# Substitutions in an antibody Fv directed at Gp172

The target was Gp172, represented by a sequence that may be one domain of the protein: MEENQIKLLLMNQRSEYLIGKVTELDEEPSILIEKCYEVTGEDTMIPFPKYSSQRDVFLTSENILSILDPTPKLLEIYNKL

The binder was an antibody Fv with heavy (HC) and light (LC) chains, starting as: VH: QVQLQESGPGLVKPSETLSLTCTVSGFSVSGAFLHWVRQAPGKGLEWLGVIFNSRYTYYNTPFTSRLTISVDTSKNQFSLKLSSVTAADTAVYYCARLPKKRGAHWGQGTLVTVSS VL: EIVLTQSPDFQSVTPKEKVTITCRASQSVGKYLHWYQQKPDQSPKLLIKHATELMSGIPSRFSGSGSGTDFTLTINSLEAEDAATYYCQQGLSLPRTFGQGTKLEIK

The predicted pose of the binder on its target:
């Protein structure tokens, strides 16, 4: 069981930074991000994606440029959601 | 040491529900992509659907109204139900893990015949 | 849906000759193309994953090449045991899809 951790996703060839609970899976789409938000500032985030009530999102690994730890401030805000 | 084994009735009447279970050993069903694939006699492989992360499902378009895939983590099993079957659903049914980091693993397959 | 088209559908081949099977995808699958061998009354056996990665225990006479939309499975010196049906499968997108199959027989 991988540890459930809140991560920041830097998307390949897109401007969105996504934050949520990231699980790496063993087949494509291999990145599950749950309770997903888009980071829009140093301390702001909005639900992601737009135009859907779905907040558990599957992404292919080729769409991800990097998986990062969020800043303590972002993590604090995320955990109050 | 990874094994998948299909089980269930080999004969199902038209209009009824085909129900199969895959028993898994050597890995946990809770963290995996778990697929159902079938093959009609003399025909090619047809992907039916998948369950992953214990609850997310994706069904092939022709089956979206008839197919249910579920998992029982306590028994390390996952299941297929296909409703309203006809003779066209006669096939060998396989449960499988498909490739990414680890190889692929297929059950031995079980023939299900739809007949009156 | 990504359609995979294999060629040929059927081929009768003399032992020790080179066999080439192709798989064309209707849109790019990157490297996420896998090759299986299936003998009668058996489940499919993974030969090659990710276009080129030969699986452990598979003879080195098997090889794969390609990326994107055009892929090839090659058997460099066919043996009698290689008589089987071969399938390509894409692993990039849901739904997963298989090629229609290529049946090889030995002359």
């Amino acid at each position: 069981m991988e540890e459930n951790q809140i991560k920041l996703l830097l998307m390949n060839q897109r401007s969105e930074y996504l934050i949520g609970k990231v699980t790496e899976l063993d087949e494509e789409p291999s990145i599950l991000i749950e309770k997903c938000y888009e980071v829009t500032g140093e301390d702001t985030m909005i639900p992601f994606p737009k135009y859907s009530s779905q907040r558990d999102v599957f992404l292919t690994s080729e769409n991800i440029l990097s998986i990062l730890d969020p800043t303590p401030k972002l993590l604090e805000i995320y955990n109050k959601l | 040491q990874v094994q998948l084994q299909e089980s269930g009735p080999g004969l199902v009447k038209p209009s009824e529900t085909l129900s199969l279970t895959c028993t898994v050993s050597g890995f946990s069903v809770s963290g995996a992509f778990l697929h159902w694939v079938r093959q009609a006699p003399g025909k090619g492989l047809e992907w039916l659907g998948v369950i992953f992360n214990s609850r997310y499902t994706y069904y092939n378009t022709p089956f979206t109204s008839r197919l249910t895939i579920s998992v029982d983590t306590s028994k390390n099993q996952f299941s297929l139900k296909l409703s309203s079957v006809t003779a066209a659903d006669t096939a060998v049914y396989y449960c499988a893990r498909l490739p990414k980091k680890r190889g692929a693993h297929w059950g031995q397959g079980t023939l299900v015949t739809v007949s009156s | 849906e990504i359609v995979l088209t294999q060629s040929p559908d059927f081929q009768s081949v003399t032992p020790k000759e080179k066999v080439t099977i192709t798989c064309r995808a209707s849109q790019s699958v990157g490297k996420y193309l896998h090759w299986y061998q299936q003998k009668p009354d058996q489940s499919p056996k993974l030969l090659i994953k990710h276009a080129t990665e030969l699986m452990s225990g598979i003879p080195s006479r098997f090889s794969g090449s390609g990326s994107g939309t055009d892929f090839t499975l090659t058997i460099n010196s066919l043996e009698a045991e290689d008589a089987a049906t071969y399938y390509c499968q894409q692993g990039l997108s849901l739904p997963r899809t298989f090629g229609q199959g290529t049946k090889l027989e030995i002359k």

The target site was acidic. It comprised a loop from Leu25 to Pro29, the strand residues Leu32, Glu34, Asp56 and Phe58, and the stretch from Thr60 to Glu62. Numbering is sequential along each chain.

All structures and outcomes were computed, with nothing measured in the laboratory. Each mutant was built on and compared with the running best, initially the starting design, and only improvements were carried forward.

## 1. HC F33L/F52Y

HC Phe33 lay against target Leu25, Glu27 and Pro29, and HC Phe52 against target Leu25 and Phe58. For binding, the pair was predicted to be detrimental. The mutant could not be placed reliably on the target. Loss of the ring at HC 33 was a plausible cause, although this mutant alone could not separate the substitutions.

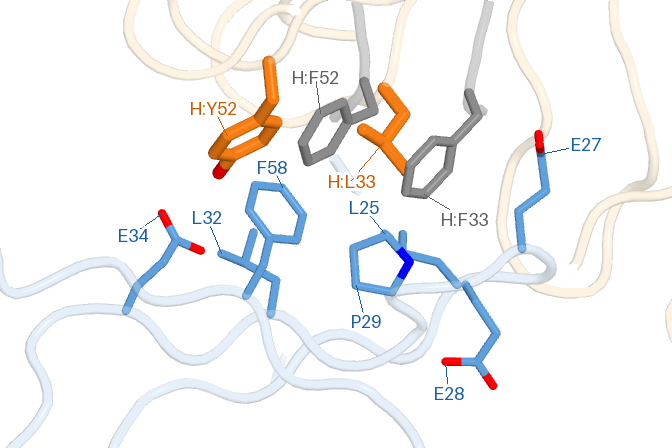
HC F33L/F52Y near target Leu25, Glu27, Pro29 and Phe58, with old side chains gray, new ones orange and target residues blue. Each close-up shows one of several predicted models, with close polar atoms joined by dashes; a bond that most other predictions lack is treated as absent in the text.

## 2. HC F52Y

Here only HC Phe52, which touched target Leu25 and Phe58, was replaced. The predicted affinity roughly equalled that of the running best. Tyrosine kept the contact with target Phe58 but not Leu25. Its tolerance pointed to F33L, alone or in combination, as the liability in mutant 1.

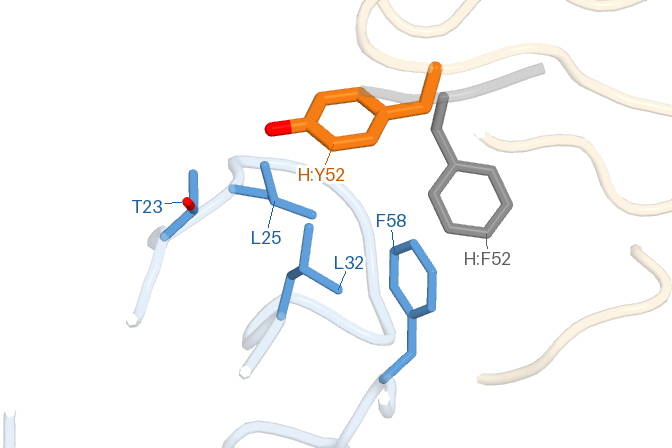
HC F52Y with target Leu25, Leu32 and Phe58.

## 3. LC Y32F/L94V

LC Tyr32 rested on target Glu28, and LC Leu94 on target Pro29. With both substitutions present, the binder's grip was expected to hold. Phenylalanine still met target Glu28, while the shorter valine made no lasting contact. Neither the hydroxyl nor the leucine's reach appeared essential.

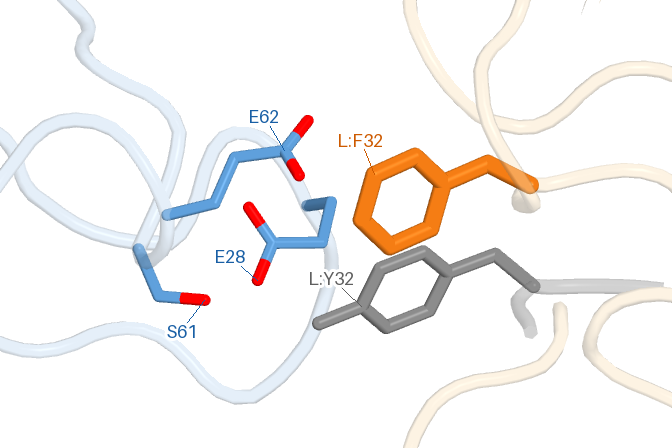
LC Y32F with target Glu28, Ser61 and Glu62.

## 4. LC Y32T

This substitution removed the LC Tyr32 ring that leaned on target Glu28. As far as binding went, it was computed to be neutral. Threonine had no stable target partner, suggesting that the ring's packing contributed little.

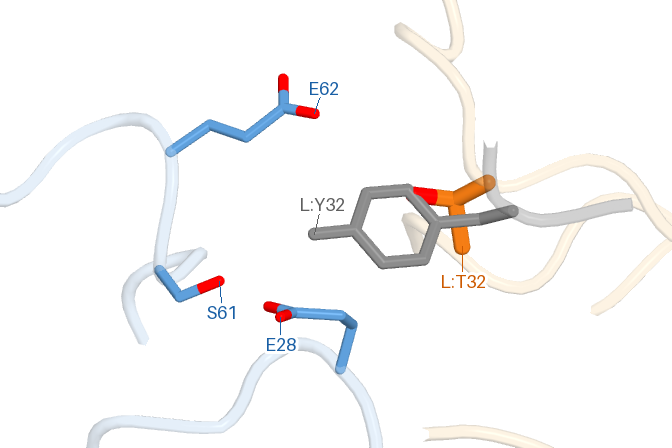
LC Y32T beside target Glu28, Ser61 and Glu62.

## 5. HC A32N

HC Ala32 only grazed target Asp26. The modelled affinity with asparagine about matched that of the running best. The new side chain also just brushed target Asp26, so its amide apparently added no useful interaction.

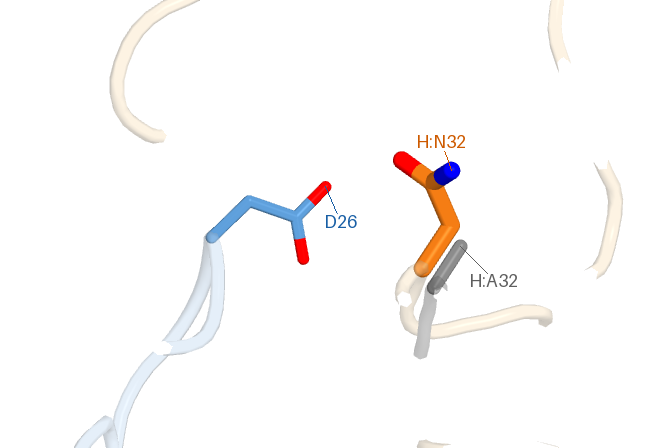
HC A32N with target Asp26.

## 6. HC F52W/LC R96N

HC Phe52 contacted target Leu25 and Phe58, while LC Arg96 formed a salt bridge with target Glu27 and a hydrogen bond to the target Glu28 backbone. With both replaced, the binder's hold was predicted to loosen. No dependable bound arrangement emerged. The larger indole may have crowded the site, or the short, neutral asparagine may have left the acidic loop without a partner.

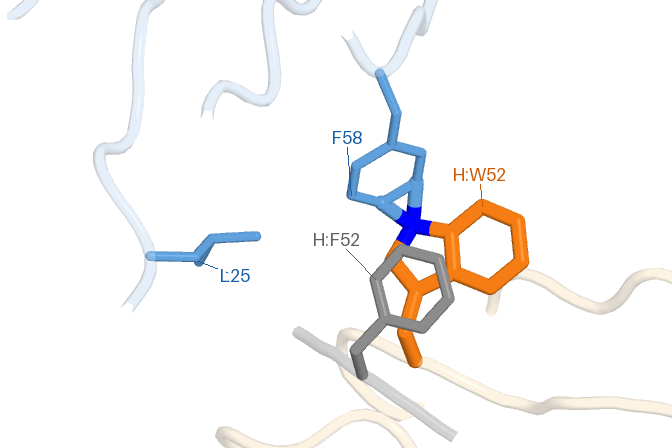
HC F52W with target Leu25 and Phe58.

## 7. HC K100G

HC Lys100, in CDR-H3, lay against target Asp26 and Glu27 and hydrogen-bonded to target Ser30. For binding, the substitution was predicted to be highly beneficial, and the mutant became the running best.

Glycine itself scarcely met the target, but neighbouring HC Lys101 now packed against target Asp26 and formed a backbone-to-backbone hydrogen bond with it. Glycine's small size and flexibility probably let the two main chains pair, which seemed to outweigh losing a positive charge beside acidic residues.

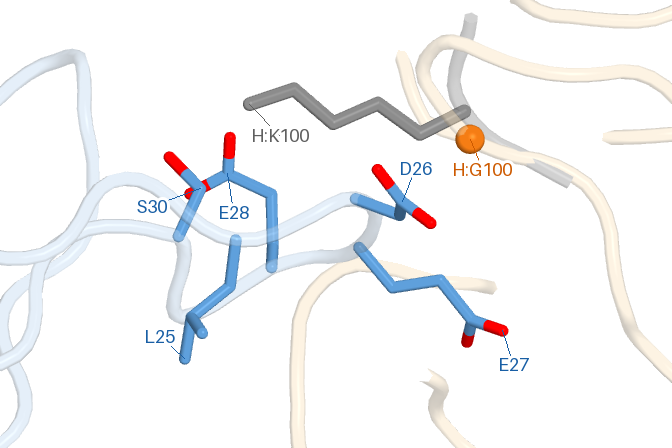
HC K100G with target Asp26, Glu27 and Ser30.

## 8. HC R55N/LC L92Y

HC Arg55 formed salt bridges with target Glu34 and Asp56, and LC Leu92 skimmed target Glu28, Pro29 and Thr60. The computed affinity was about level with that of the running best. Asparagine lost both bridges and HC Tyr56 left target Leu32, while LC Tyr92 packed against and hydrogen-bonded to target Glu62. Either the gain offset the losses or none mattered much.

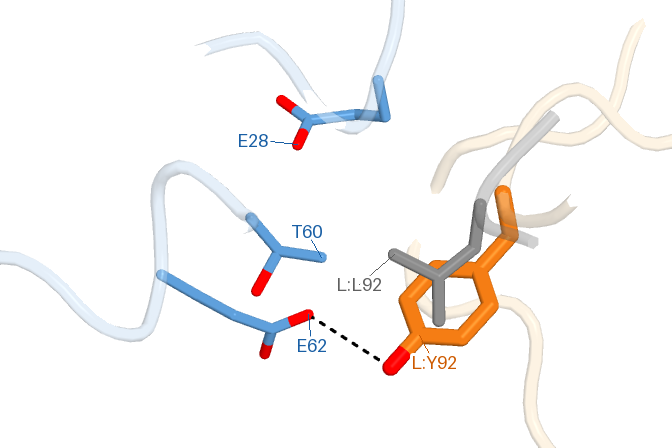
LC L92Y with target Glu28, Thr60 and Glu62.

## 9. HC L98H/G100H

HC Leu98 lightly touched target Glu27, and HC Gly100 grazed target Asp26 and Glu27. With both histidines present, the grip was expected to weaken. HC His98 made a backbone hydrogen bond to target Glu27, and HC His100 rested on target Asp26. However, HC Lys101 lost its backbone pairing and packing with target Asp26, and HC Arg55 its bridge to target Asp56. Renewed bulk at HC 100 may have undone the loop's fit, though L98H could also have contributed.

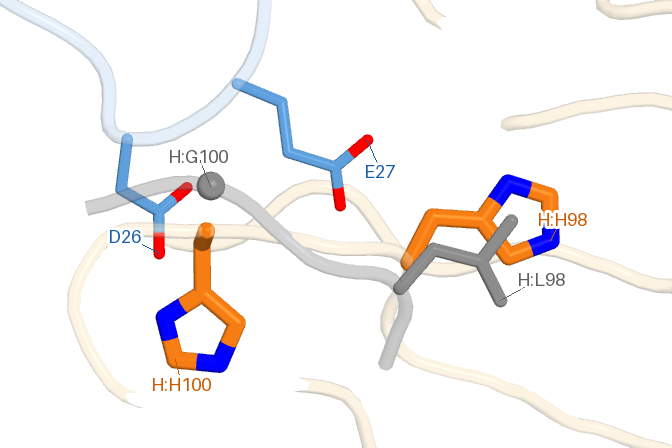
HC L98H/G100H with target Asp26 and Glu27.

## 10. LC G91S/P95I

LC Gly91 just reached target Glu28, and LC Pro95 had no consistent contact. In binding terms, the pair was predicted to be neutral. Serine brushed target Glu28 and Pro29, and isoleucine remained unengaged. Elsewhere, HC Phe33 and HC Tyr58 gained packing with target Phe58, and HC Phe52 with target Leu32. The contacts did not explain why this brought no benefit.

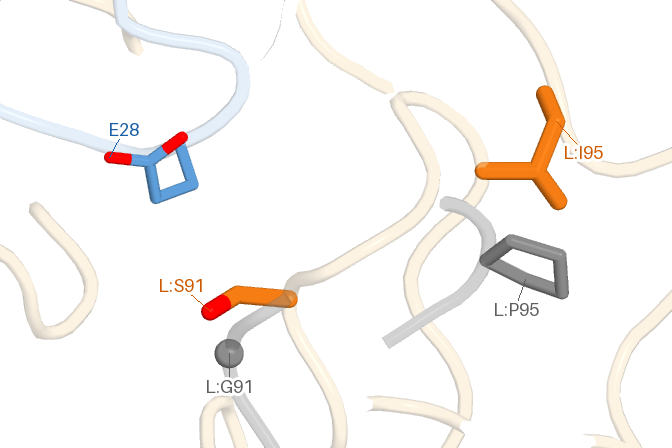
LC G91S/P95I with target Glu28.

## 11. HC Y56W

HC Tyr56 sat against target Leu32 and Phe58 and hydrogen-bonded to target Asp56. Tryptophan conferred a predicted affinity similar to that of the running best. It packed against target Asp56 and Phe58 without the hydrogen bond, and LC Tyr32 lost its packing with target Glu62. A large aromatic face apparently sufficed here.

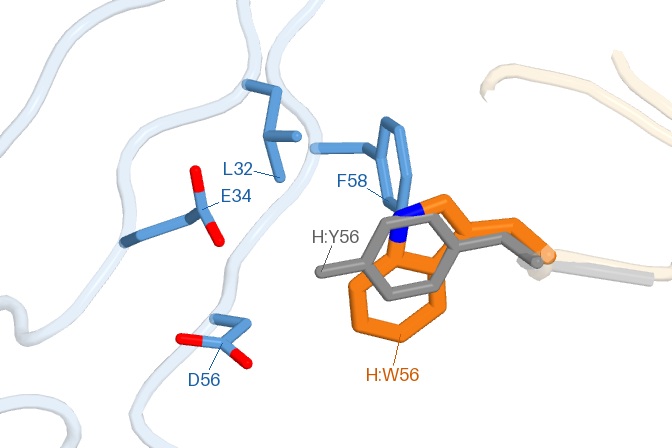
HC Y56W with target Leu32, Glu34, Asp56 and Phe58.

## 12. LC Y32H

In the running best, LC Tyr32 touched target Glu28 and Glu62 and hydrogen-bonded to target Ser61. With histidine in its place, the modelled hold stayed about the same. The imidazole remained on target Glu28 and hydrogen-bonded to target Glu62 instead, again suggesting a permissive position.

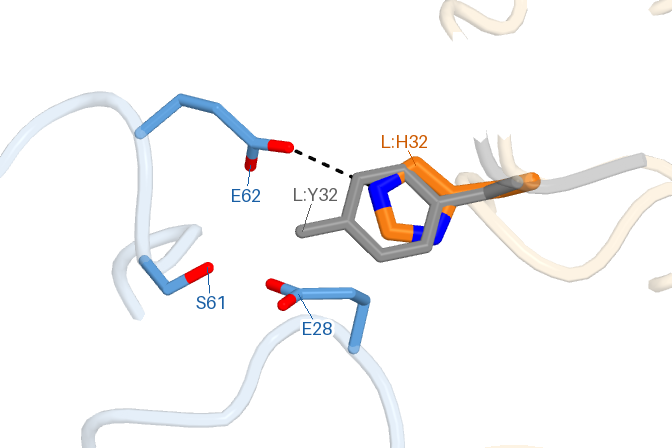
LC Y32H near target Glu28, Ser61 and Glu62.

## 13. HC Y56G/LC L94G

HC Tyr56 engaged target Leu32, Asp56 and Phe58, whereas LC Leu94 only skimmed target Pro29. For binding, the two glycines were predicted to be severely detrimental. The complex could not be modelled with confidence. Since tryptophan at HC 56 and valine at LC 94 had been tolerated, loss of the aromatic ring seemed the likelier cause, but a more flexible CDR-L3 could not be excluded.

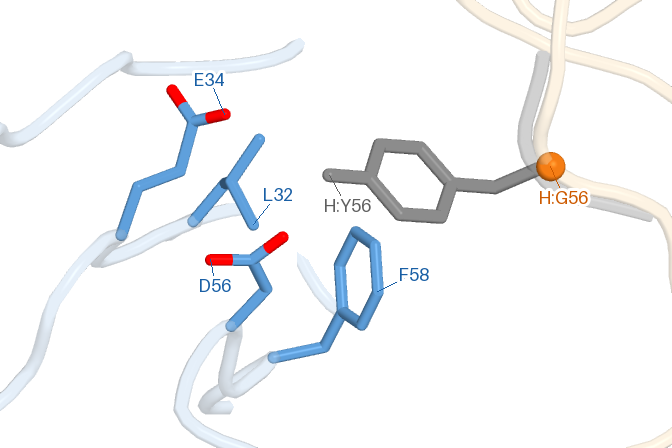
HC Y56G laid onto the earlier design's pose, with target Leu32, Glu34, Asp56 and Phe58.

## 14. HC P99L/LC L92K

HC Pro99 made marginal contact with target Glu27, as LC Leu92 did with target Glu28, Pro29 and Thr60. The computed affinity trailed that of the running best. HC Leu99 gained packing and a backbone hydrogen bond with target Glu27, and LC Lys92 formed a salt bridge with target Glu62. Yet HC Lys101 again lost its pairing and packing with target Asp26, perhaps because the rigid proline had helped shape CDR-H3.

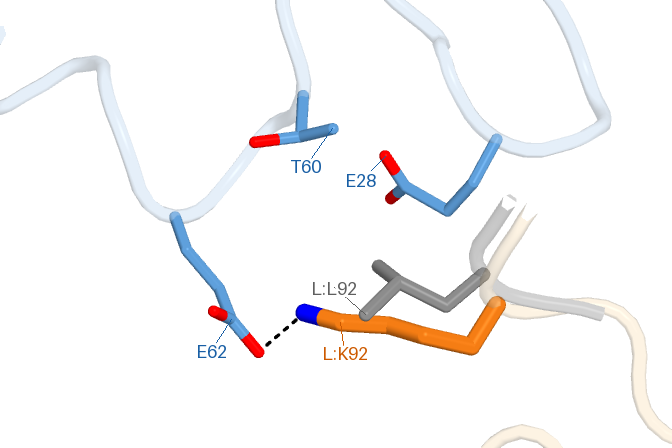
LC L92K with target Glu28, Thr60 and Glu62.

## 15. HC Y58F/LC R96K

HC Tyr58 had no persistent target contact, while LC Arg96 bridged to target Glu27 and hydrogen-bonded to the target Glu28 backbone. With both substitutions present, the hold was predicted to tighten, and this mutant became the running best.

HC Phe58 likewise lacked a regular partner, and LC Lys96 kept only the hydrogen bond. HC Phe33 gained contact with target Phe58, but HC His35 lost its packing with target Glu27 and HC Arg55 its bridge to target Glu34. These mixed changes did not clearly explain the gain, and neither substitution could be credited alone.

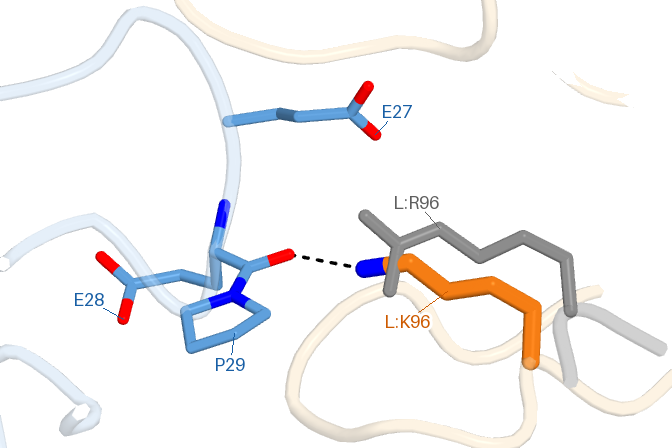
LC R96K with target Glu27, Glu28 and Pro29.

## 16. HC A32Y/LC G30S

Neither HC Ala32 nor LC Gly30 consistently reached the target. The predicted affinity of the pair exceeded that of the running best, and both substitutions were kept.

HC Tyr32 lay against target Asp26, and LC Ser30 hydrogen-bonded to target Glu62. HC Phe33 gained packing with target Pro29, and HC His35 with target Glu27. At target Asp26, HC Lys101 traded packing for a further backbone hydrogen bond, and HC Arg102 lost a salt bridge. Engaging previously idle positions probably helped, though their shares were not separated.

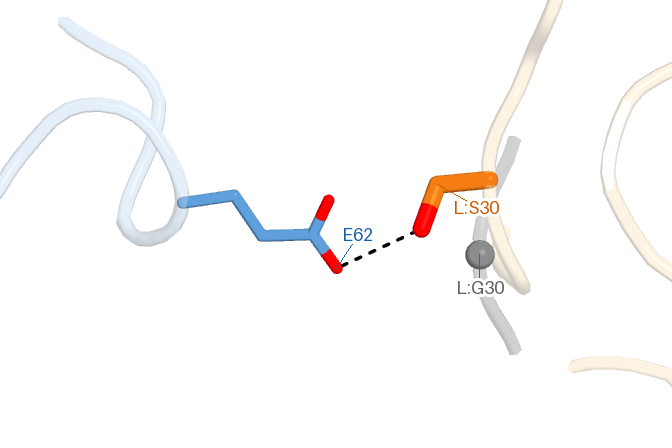
LC G30S with target Glu62.

## The overall best design

Mutant 16 carried HC A32Y/Y58F/K100G and LC G30S/R96K. It had a confidently modelled interface and was predicted to bind far better than the start. In this model, HC Phe58 touched target Phe58, and salt bridges joined LC Lys96 to target Glu27 and HC Arg55 to target Glu34.

Its sequence was: VH: QVQLQESGPGLVKPSETLSLTCTVSGFSVSGYFLHWVRQAPGKGLEWLGVIFNSRYTFYNTPFTSRLTISVDTSKNQFSLKLSSVTAADTAVYYCARLPGKRGAHWGQGTLVTVSS VL: EIVLTQSPDFQSVTPKEKVTITCRASQSVSKYLHWYQQKPDQSPKLLIKHATELMSGIPSRFSGSGSGTDFTLTINSLEAEDAATYYCQQGLSLPKTFGQGTKLEIK

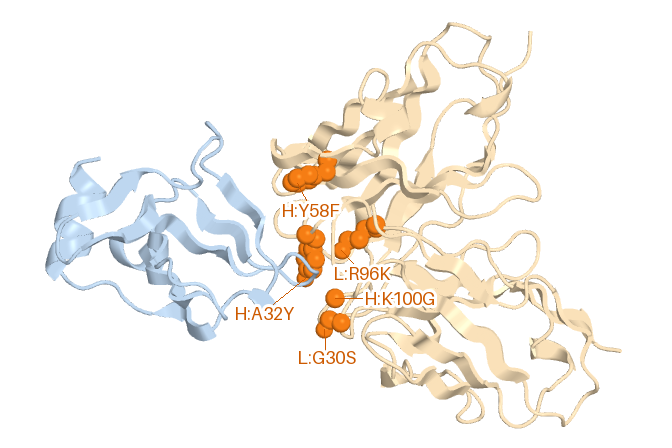
The final complex, with the target pale blue, the binder pale orange and side chains differing from the start as orange spheres.

## What the predictions favored

The predictions favored aromatic side chains at HC 33, 52 and 56, covering the hydrophobic target residues Leu25, Pro29, Leu32 and Phe58. At the target's acidic loop, they favored HC His35 and a basic residue at LC 96 facing target Glu27. They also favored glycine at HC 100, following HC Pro99, with the HC Lys101 backbone paired to target Asp26.

Further predicted gains came in pairs: phenylalanine at HC 58 with lysine at LC 96, and tyrosine at HC 32 with serine at LC 30. LC 32 accepted varied side chains.

The predictions argued against removing the rings at HC 33 and 56, or neutralizing LC 96 while enlarging HC 52, although this evidence came from double mutants. They also argued against bulk at HC 100 and other CDR-H3 changes that broke the backbone pairing, a loss that new contacts did not appear to repay.